The target is a DUF4169 family protein from Vibrio.

Target sequence: MPKDRNLVNFSEEYELNNRLKRNNKRQTEENRQKLKNIGDKAKKQLNKTRLTHEELDNAIERNQDKLD

Starting antibody Fv, with heavy (HC) and light (LC) chains each numbered sequentially: VH: QVQLQQSGAELVKPGASVKLSCKASGYPLTSPLIQWVKQRPGQGLEWIGEINLKYGLANYNQKFKGKATLTVDTSSSTAYMQLSSLTSEDSAVYYCANFHVAPAYWGQGTTLTVSS VL: DVVMTQTPLSLPVSLGDQASISCRSSQSLIDDEGNNRLHWYLQKPGQSPKLLIYKASNRASGVPDRFSGSGSGTDFTLKISRVEAEDLGVYFCSQTEELPFTFGGGTKLEIK

A model of the two together, with the target as the first chain:
């Protein structure tokens, strides 16, 4: 399968940190774990195995009260 | 003071389409997600879907796929909802809102009447 | 879809009475942080909904303390300790735990 650079790699710390930074959230281990959980829920809700950056940003907005 | 200003009442014929608007103003919203909600007389509220004012990415309630199309004009902070193939079942008050976090903001509603 | 069931459908009261409104969900609304993603709104005639209670028990800004929310998981209650004329209207619960977001059918609080 060709890789799509618009897809989030949740195993890479710097990708998680970039999403947190772009959404004005602290780049902490706690927030990175919460972001993985937010991502997992969004994958189920959208019936997808991978998320685009925009899809994750929408999920962050729906869950912004969970992130510091 | 955040304000969601909706377009005026619409009277349309069955089979037509209509495009409703929702302009966000006052200061930048804390969340760019705009929700759309339908309320028919004597019935509860139904979530139609949401759209991100920054990116234009929409999520729909499956019930409204094919009926509603959400778009945005990011330069004017305006969300749009187009309703197609109108029937009497589409007669309702339609709200735009920002309500998944507190504080919640709701537009004043747009009344759509579909009449022969 | 998460089904939200409100009771009663109509709640006639005298001013000064206590009122209690129930909302039940078809599945738990507890999120992964232990918060109940259940909210209460009041809609007065001719107006848009106004948030009263968010996350089951938190009063929104400007909401009088005679309004209180309680419950967890699938069973939730809104209480008004002393009903005033400005409290009349239709009350809705809503959930934001699962997509699509869903609403209860409403409870009309009206004068007996």

All structures and effects on binding described here were predicted by computer, not measured in a laboratory.

The first variant made the edit LC K55R in CDR-L2, where the lysine formed a salt bridge with the target's D65. Predicted binding was essentially unchanged, and the starting sequence remained the working design. Arginine kept the bridge and also packed against D65, while HC L33 lost its contact with the target's R62 and HC L57 its contacts with the target's N58. Either positive side chain appeared able to serve the aspartate.

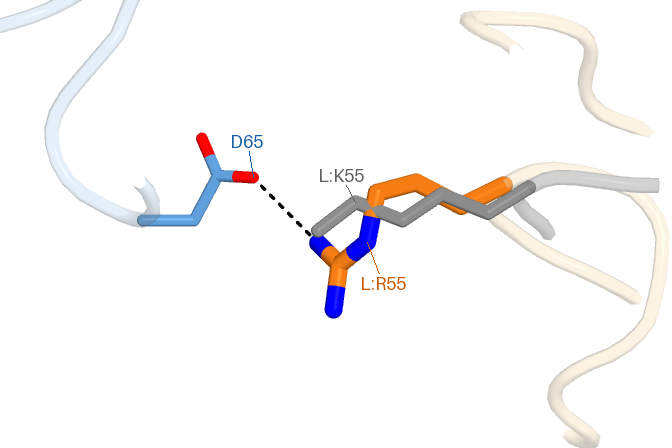
LC K55R beside the target's D65, with the old side chain in gray, the new one in orange and target residues in blue. In every panel, a dashed line is a polar contact in that particular model; the discussion ignores those that don't recur across predictions.

LC E33V replaced a CDR-L1 glutamate that formed a salt bridge with the target's K34 and lay against its K66. The edit was expected neither to help nor to hurt, and was not kept. Valine gave up the bridge but packed against both lysines, whose long hydrocarbon stems can support a small nonpolar neighbor. The charge pair with K34 therefore seemed dispensable.

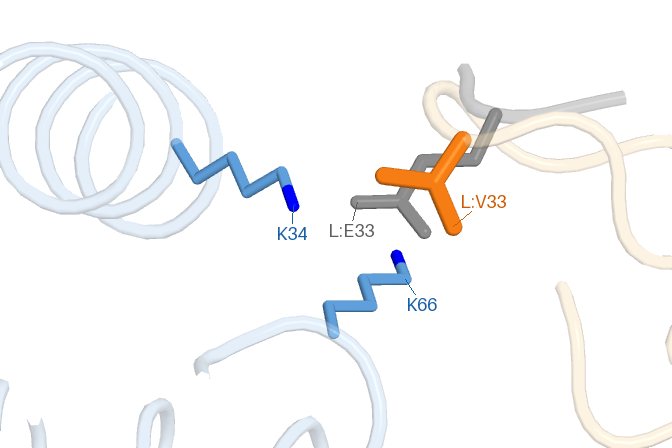
LC E33V with the target's K34 and K66.

LC D32L/E33M removed adjacent acids from that loop: the aspartate paired with the target's K66 and the glutamate paired with its K34. The result was a predicted loss. Methionine packed against both lysines, much as valine had, while leucine touched the target's N37 and no longer engaged K66. Losing the bridge to K66 was a plausible cause, although neither edit was tested alone.

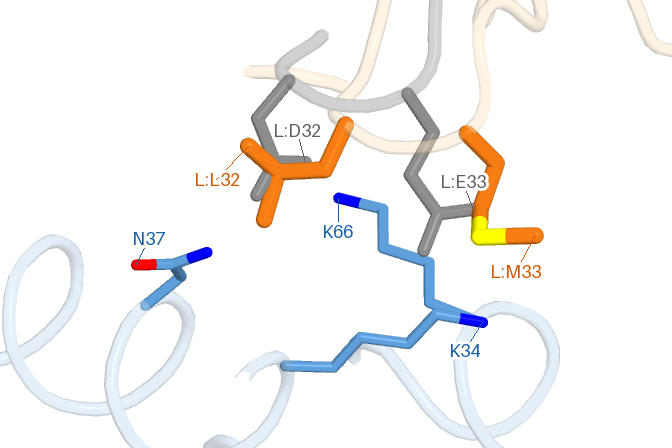
LC D32L/E33M with the target's K34, N37 and K66.

Next came HC L33Y with LC F101L. The CDR-H1 leucine rested on the target's E61 and R62, and the CDR-L3 phenylalanine only grazed R62. Together the edits were expected to hurt badly. No reliable binding arrangement emerged, so there were no new contacts to interpret. Tyrosine may have crowded the target helix, or the smaller leucine may have weakened support between the antibody's loops.

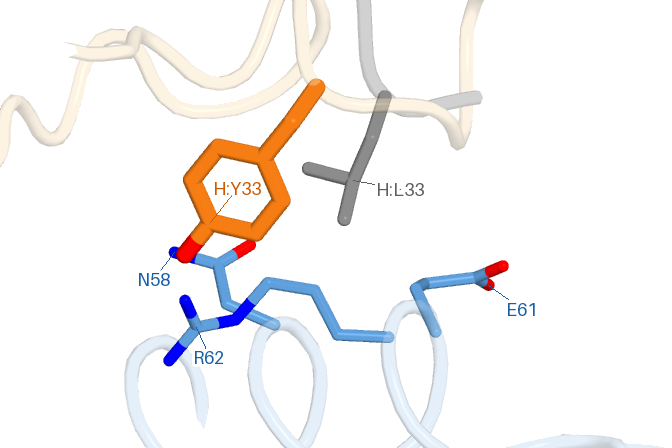
HC L33Y with the target's N58, E61 and R62.

In LC D32Y/L99S, the edits fell on the aspartate bridged to the target's K66 and on a CDR-L3 leucine lying against its Q45 and R62. This brought a large predicted loss, and the antibody could not be placed on the target with confidence. The pair removed a negative charge and a nonpolar surface at once, and either could have mattered.

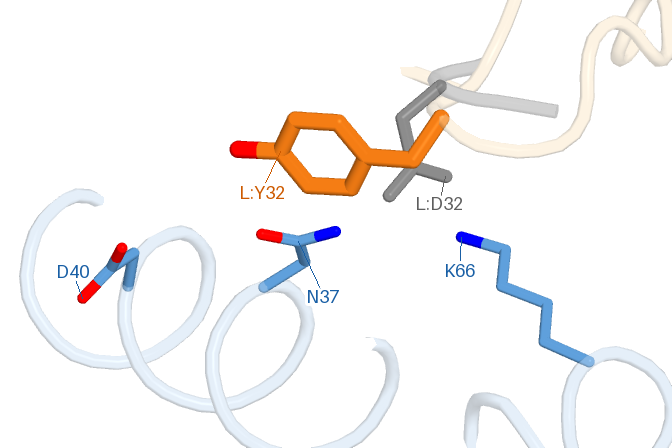
LC D32Y with the target's N37, D40 and K66.

LC E33W put tryptophan in place of the glutamate that contacted the target's K34 and K66. It was expected to hurt, and the starting sequence stayed the working design. The modelled complex was too uncertain to assign contacts. Since valine had been tolerated here, the bulky ring was a likelier problem than the missing charge.

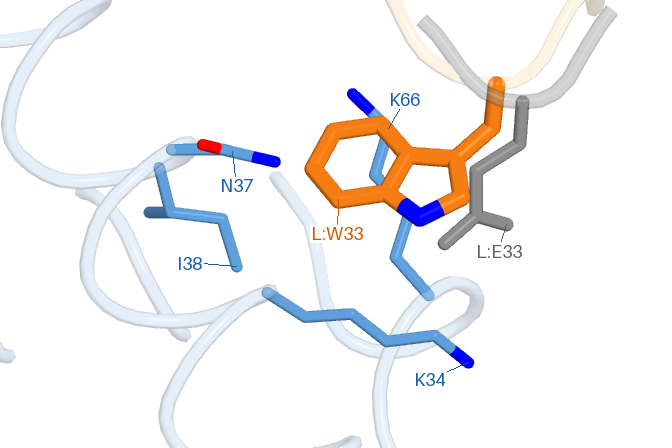
LC E33W with the target's K34, N37, I38 and K66.

HC S31N/L33S changed CDR-H1, where the serine brushed the target's E61 and Q64 and the leucine packed against its E61 and R62. The pair gave a predicted gain and became the working design. Both new side chains made only glancing contact with E61, while HC V101 in CDR-H3 now packed against the target's D65. The loops may have settled differently on the helix, but the local contacts did not explain the gain, and neither edit could be credited alone.

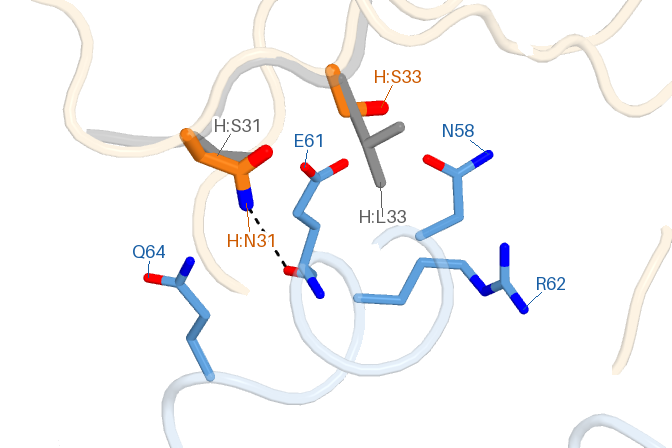
HC S31N/L33S with the target's N58, E61, R62 and Q64.

On that background, HC E50W replaced the CDR-H2 glutamate that formed a salt bridge with the target's R62. A large predicted loss followed. Tryptophan lay against the target's N58 instead, and LC D31 lost its packing on the target's K66. The arginine probably needed its negative partner, though the size of the ring could also have disturbed the fit.

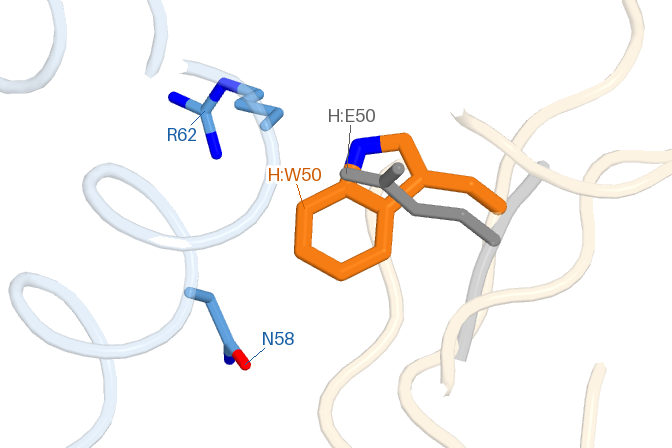
HC E50W with the target's N58 and R62.

HC E50Q was then combined with LC E33W, changing the glutamates paired with the target's R62 and K34, respectively. The combination was expected to hurt severely, and it yielded no dependable model of the complex. Glutamine is close to glutamate in size but uncharged, so the result was consistent with R62 needing an acid. It did not establish that, because LC E33W had already been unfavorable alone.

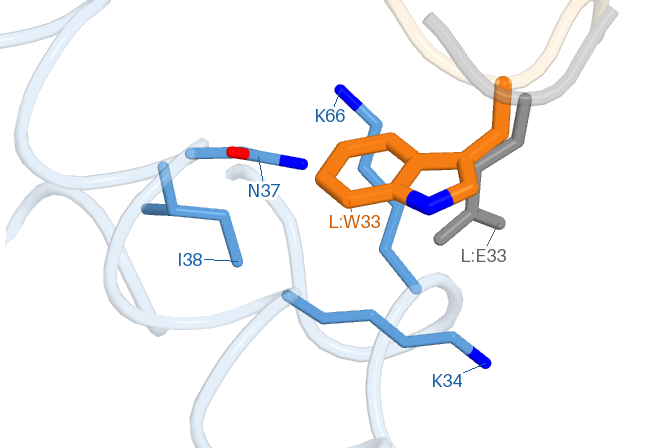
LC E33W, from the variant also carrying HC E50Q, with the target's K34, N37, I38 and K66.

LC E98Y altered a CDR-L3 glutamate that had only marginal contact with the target's Q45. The prediction stayed about level, and the edit was dropped. Tyrosine found no consistent partner on the target, which suggested that this side chain contributed little to the interface.

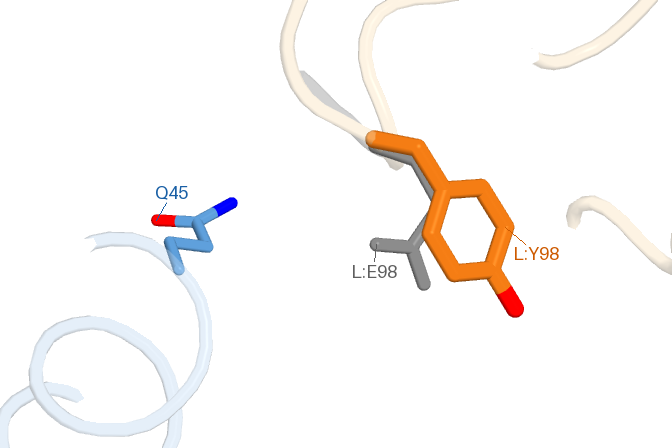
LC E98Y near the target's Q45.

With LC K55N, the lysine bridged to the target's D65 became a shorter, neutral amide. This was a predicted loss. Asparagine scarcely reached D65 and could not form a salt bridge. Taken with the tolerated arginine, it pointed to a need for a long, positive side chain at this position.

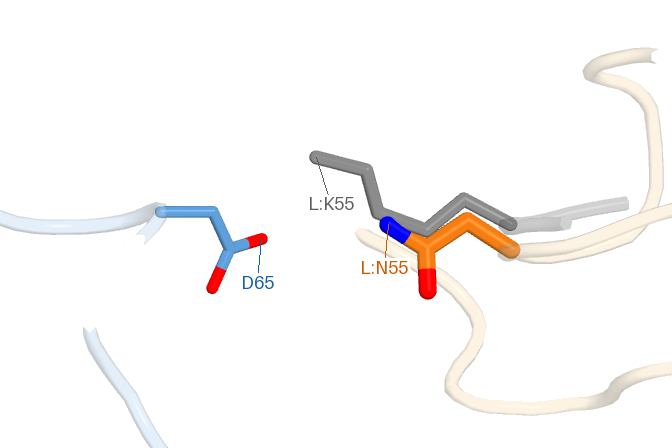
LC K55N with the target's D65.

LC E33Y introduced tyrosine at the glutamate that paired with the target's K34 and rested on its K66. It was expected to hurt substantially. The tyrosine packed against both lysines and hydrogen-bonded to the backbone of K34, but neighboring LC D32 lost its salt bridge to K66. A large ring here seemed to make its own contacts at the expense of a more useful one next door, a reading that also fitted the results with valine and tryptophan.

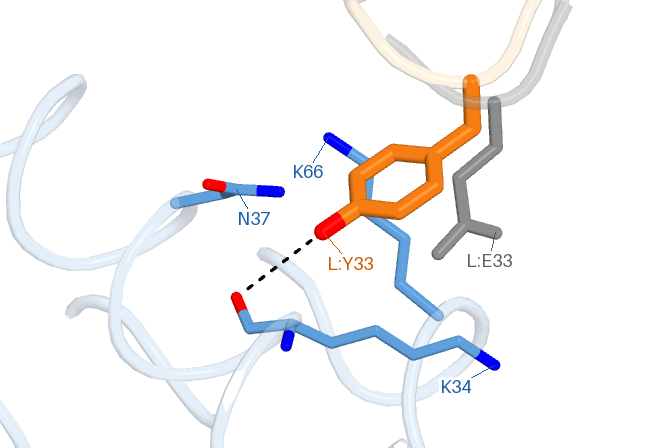
LC E33Y with the target's K34, N37 and K66.

LC R37H changed a CDR-L1 arginine that formed a salt bridge with the target's D65 while sitting near the like charge of its K66. The predicted loss was large. Histidine, shorter and mostly neutral, lost the bridge and only skimmed K66. HC V101 came away from D65 and LC D31 from K66, although HC S33 gained a hydrogen bond to the target's N58. Holding D65 was apparently worth much more than relieving any repulsion from K66.

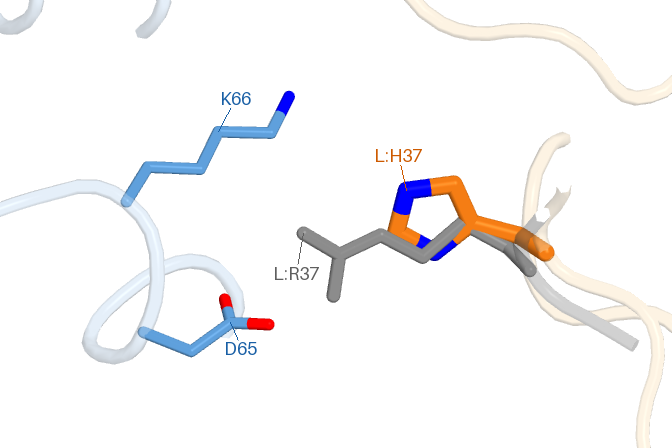
LC R37H with the target's D65 and K66.

HC Y55S shortened a CDR-H2 tyrosine that packed against the target's E54 and D57 and hydrogen-bonded to D57. The edit was expected to help, and it joined HC S31N/L33S in the working design. Serine retained only a light touch on E54, while the backbone of HC T30 gained a hydrogen bond to the target's Q64. Removing the ring may have let the heavy chain sit better along the helix, an inference the lost local contacts could not support by themselves.

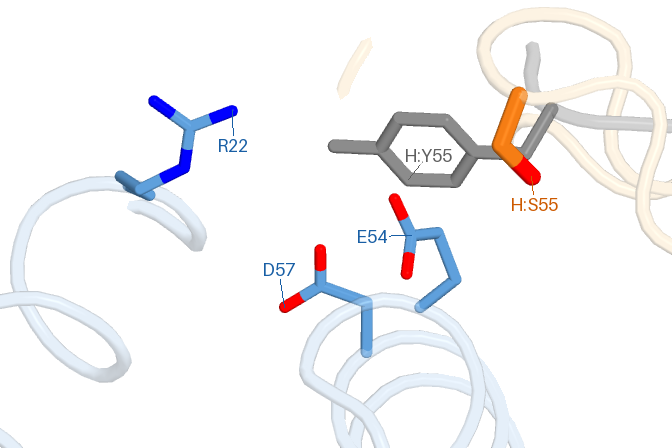
HC Y55S with the target's R22, E54 and D57.

HC S33N was paired with LC E33Y. In the working design the serine now hydrogen-bonded to the target's E61 through both side chain and backbone, and the glutamate still contacted its K34 and K66. The outcome was a heavy predicted loss, with no trustworthy placement of the antibody. LC E33Y had been very unfavorable alone and could have accounted for this, so little was learned about the asparagine.

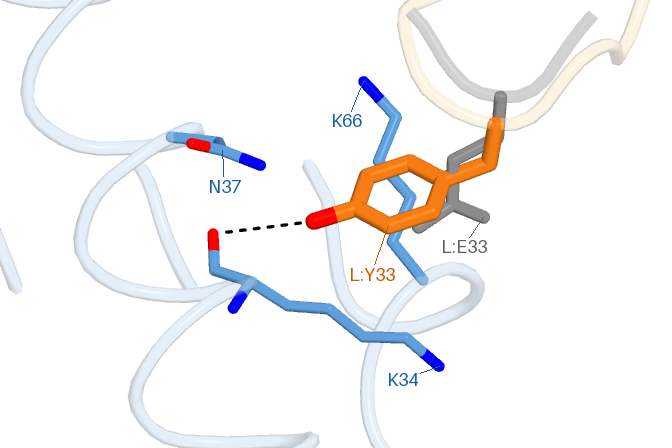
LC E33Y, from the variant also carrying HC S33N, with the target's K34, N37 and K66.

HC S33L with LC F101Y restored leucine in place of the serine bonded to the target's E61 and added a hydroxyl to the phenylalanine at the edge of its R62. A predicted gain made this the working design. Leucine packed against the target's N58 and E61, while tyrosine remained only lightly in touch with R62. HC N31 gained a hydrogen bond to the backbone of E61, and the backbone of HC L57 gained one to N58, whereas HC N98 and HC H100 lost contacts with E61. Better seating on the helix was a possible reason, but the edits could not be separated. The result did show that the earlier serine was not required.

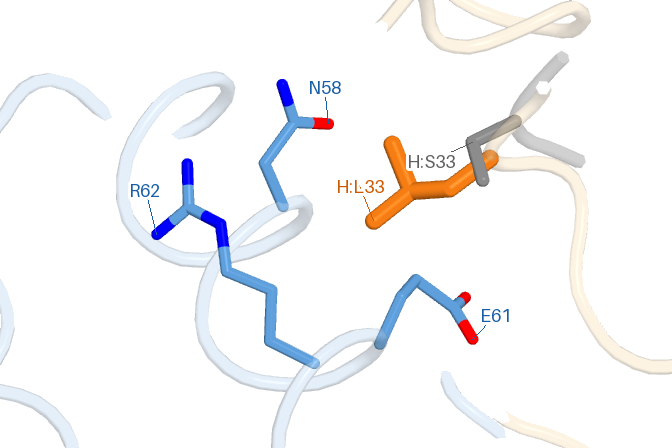
HC S33L with the target's N58, E61 and R62.

HC L33F with LC L99F enlarged the leucines that packed against the target's N58 and E61 and against its Q45, respectively. These edits were expected to hurt greatly and were not kept. Both rings retained those partners and also reached the target's R62. HC N52 and HC K54 picked up polar contacts with E61, and HC L57 traded packing on the target's E55 for N58, but HC N31 lost its hydrogen bonds to E61 and Q64. The added bulk may have shifted the helix away from that asparagine, although which ring was responsible remained unknown.

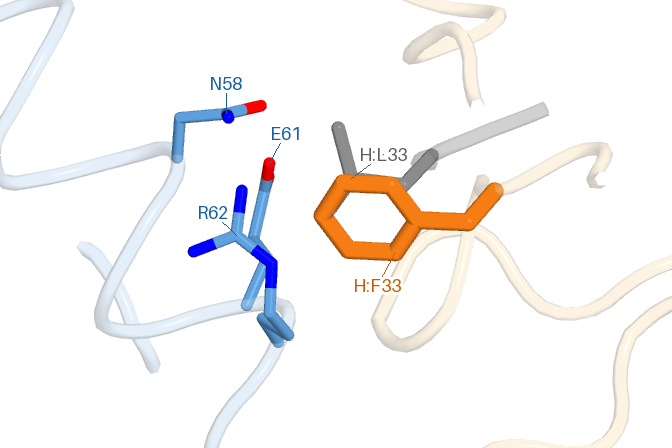
HC L33F with the target's N58, E61 and R62.

LC K55R was tried again on the updated working design, where the lysine still paired with the target's D65. There was no clear predicted gain or loss, and lysine was retained. Arginine again kept the salt bridge and added packing against D65, suggesting that the charge mattered more than the extra surface.

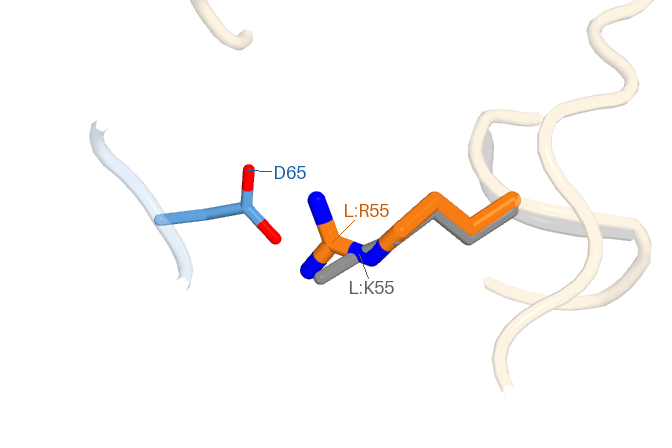
LC K55R in the updated working design, with the target's D65.

The best design overall carried HC S31N/Y55S and LC F101Y, with HC L33 back to its original leucine. It represented a large predicted gain over the start, and its interface was modelled with confidence.

Final sequence: VH: QVQLQQSGAELVKPGASVKLSCKASGYPLTNPLIQWVKQRPGQGLEWIGEINLKSGLANYNQKFKGKATLTVDTSSSTAYMQLSSLTSEDSAVYYCANFHVAPAYWGQGTTLTVSS VL: DVVMTQTPLSLPVSLGDQASISCRSSQSLIDDEGNNRLHWYLQKPGQSPKLLIYKASNRASGVPDRFSGSGSGTDFTLKISRVEAEDLGVYFCSQTEELPYTFGGGTKLEIK

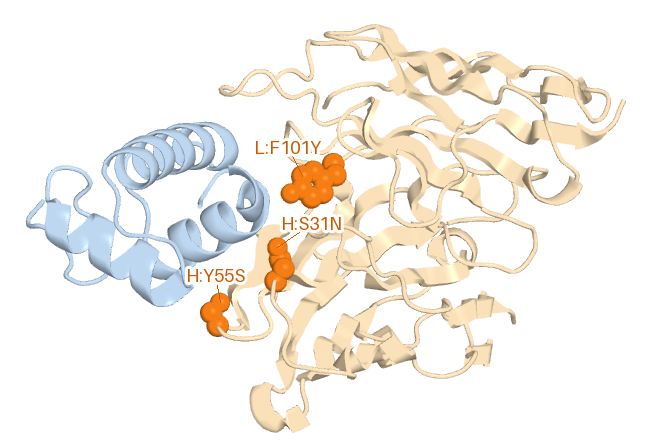
The whole final complex, with the target in pale blue, the antibody in pale orange and the side chains that differ from the start as orange spheres.

The predictions favored a binder that matched the charges on the target's helical surface, above all at R62, D65 and K66. The target's R62 called for an acid at HC 50. Its D65 called for long, positive side chains, with arginine at LC 37 and either lysine or arginine at LC 55. Its K66 was met by LC D31 and LC D32, and every variant that replaced LC D32 or was seen to break its bridge fared worse, though other changes always accompanied that loss. LC E97 paired with the target's K41 but was never varied. The bridge from LC E33 to the target's K34 appeared optional, since valine did about as well.

Along the target's E54 to Q64 stretch, the favored heavy chain combined hydrogen bonds with modest nonpolar packing. HC N31 and the backbone of HC T30 engaged Q64, with HC N31 also bonding to the backbone of E61. HC N52 and the backbone of HC L57 held N58, while HC P32 and HC L33 lay against E61 and HC H100 against R62. Serine was preferred to tyrosine at HC 55. On the light chain, LC L99 covered the target's Q45, and LC Y101 was retained without evidence of a benefit of its own.

The predictions argued against removing the charged partners of the target's R62 and D65, and against large aromatic rings at LC 33 and HC 50. Rings at HC 33, LC 32 and LC 99 also deserved caution, although they were tested only alongside other edits. Added bulk often made new contacts without improving predicted binding, so the favored side chains were those that fitted while leaving the neighboring salt bridges and hydrogen bonds intact.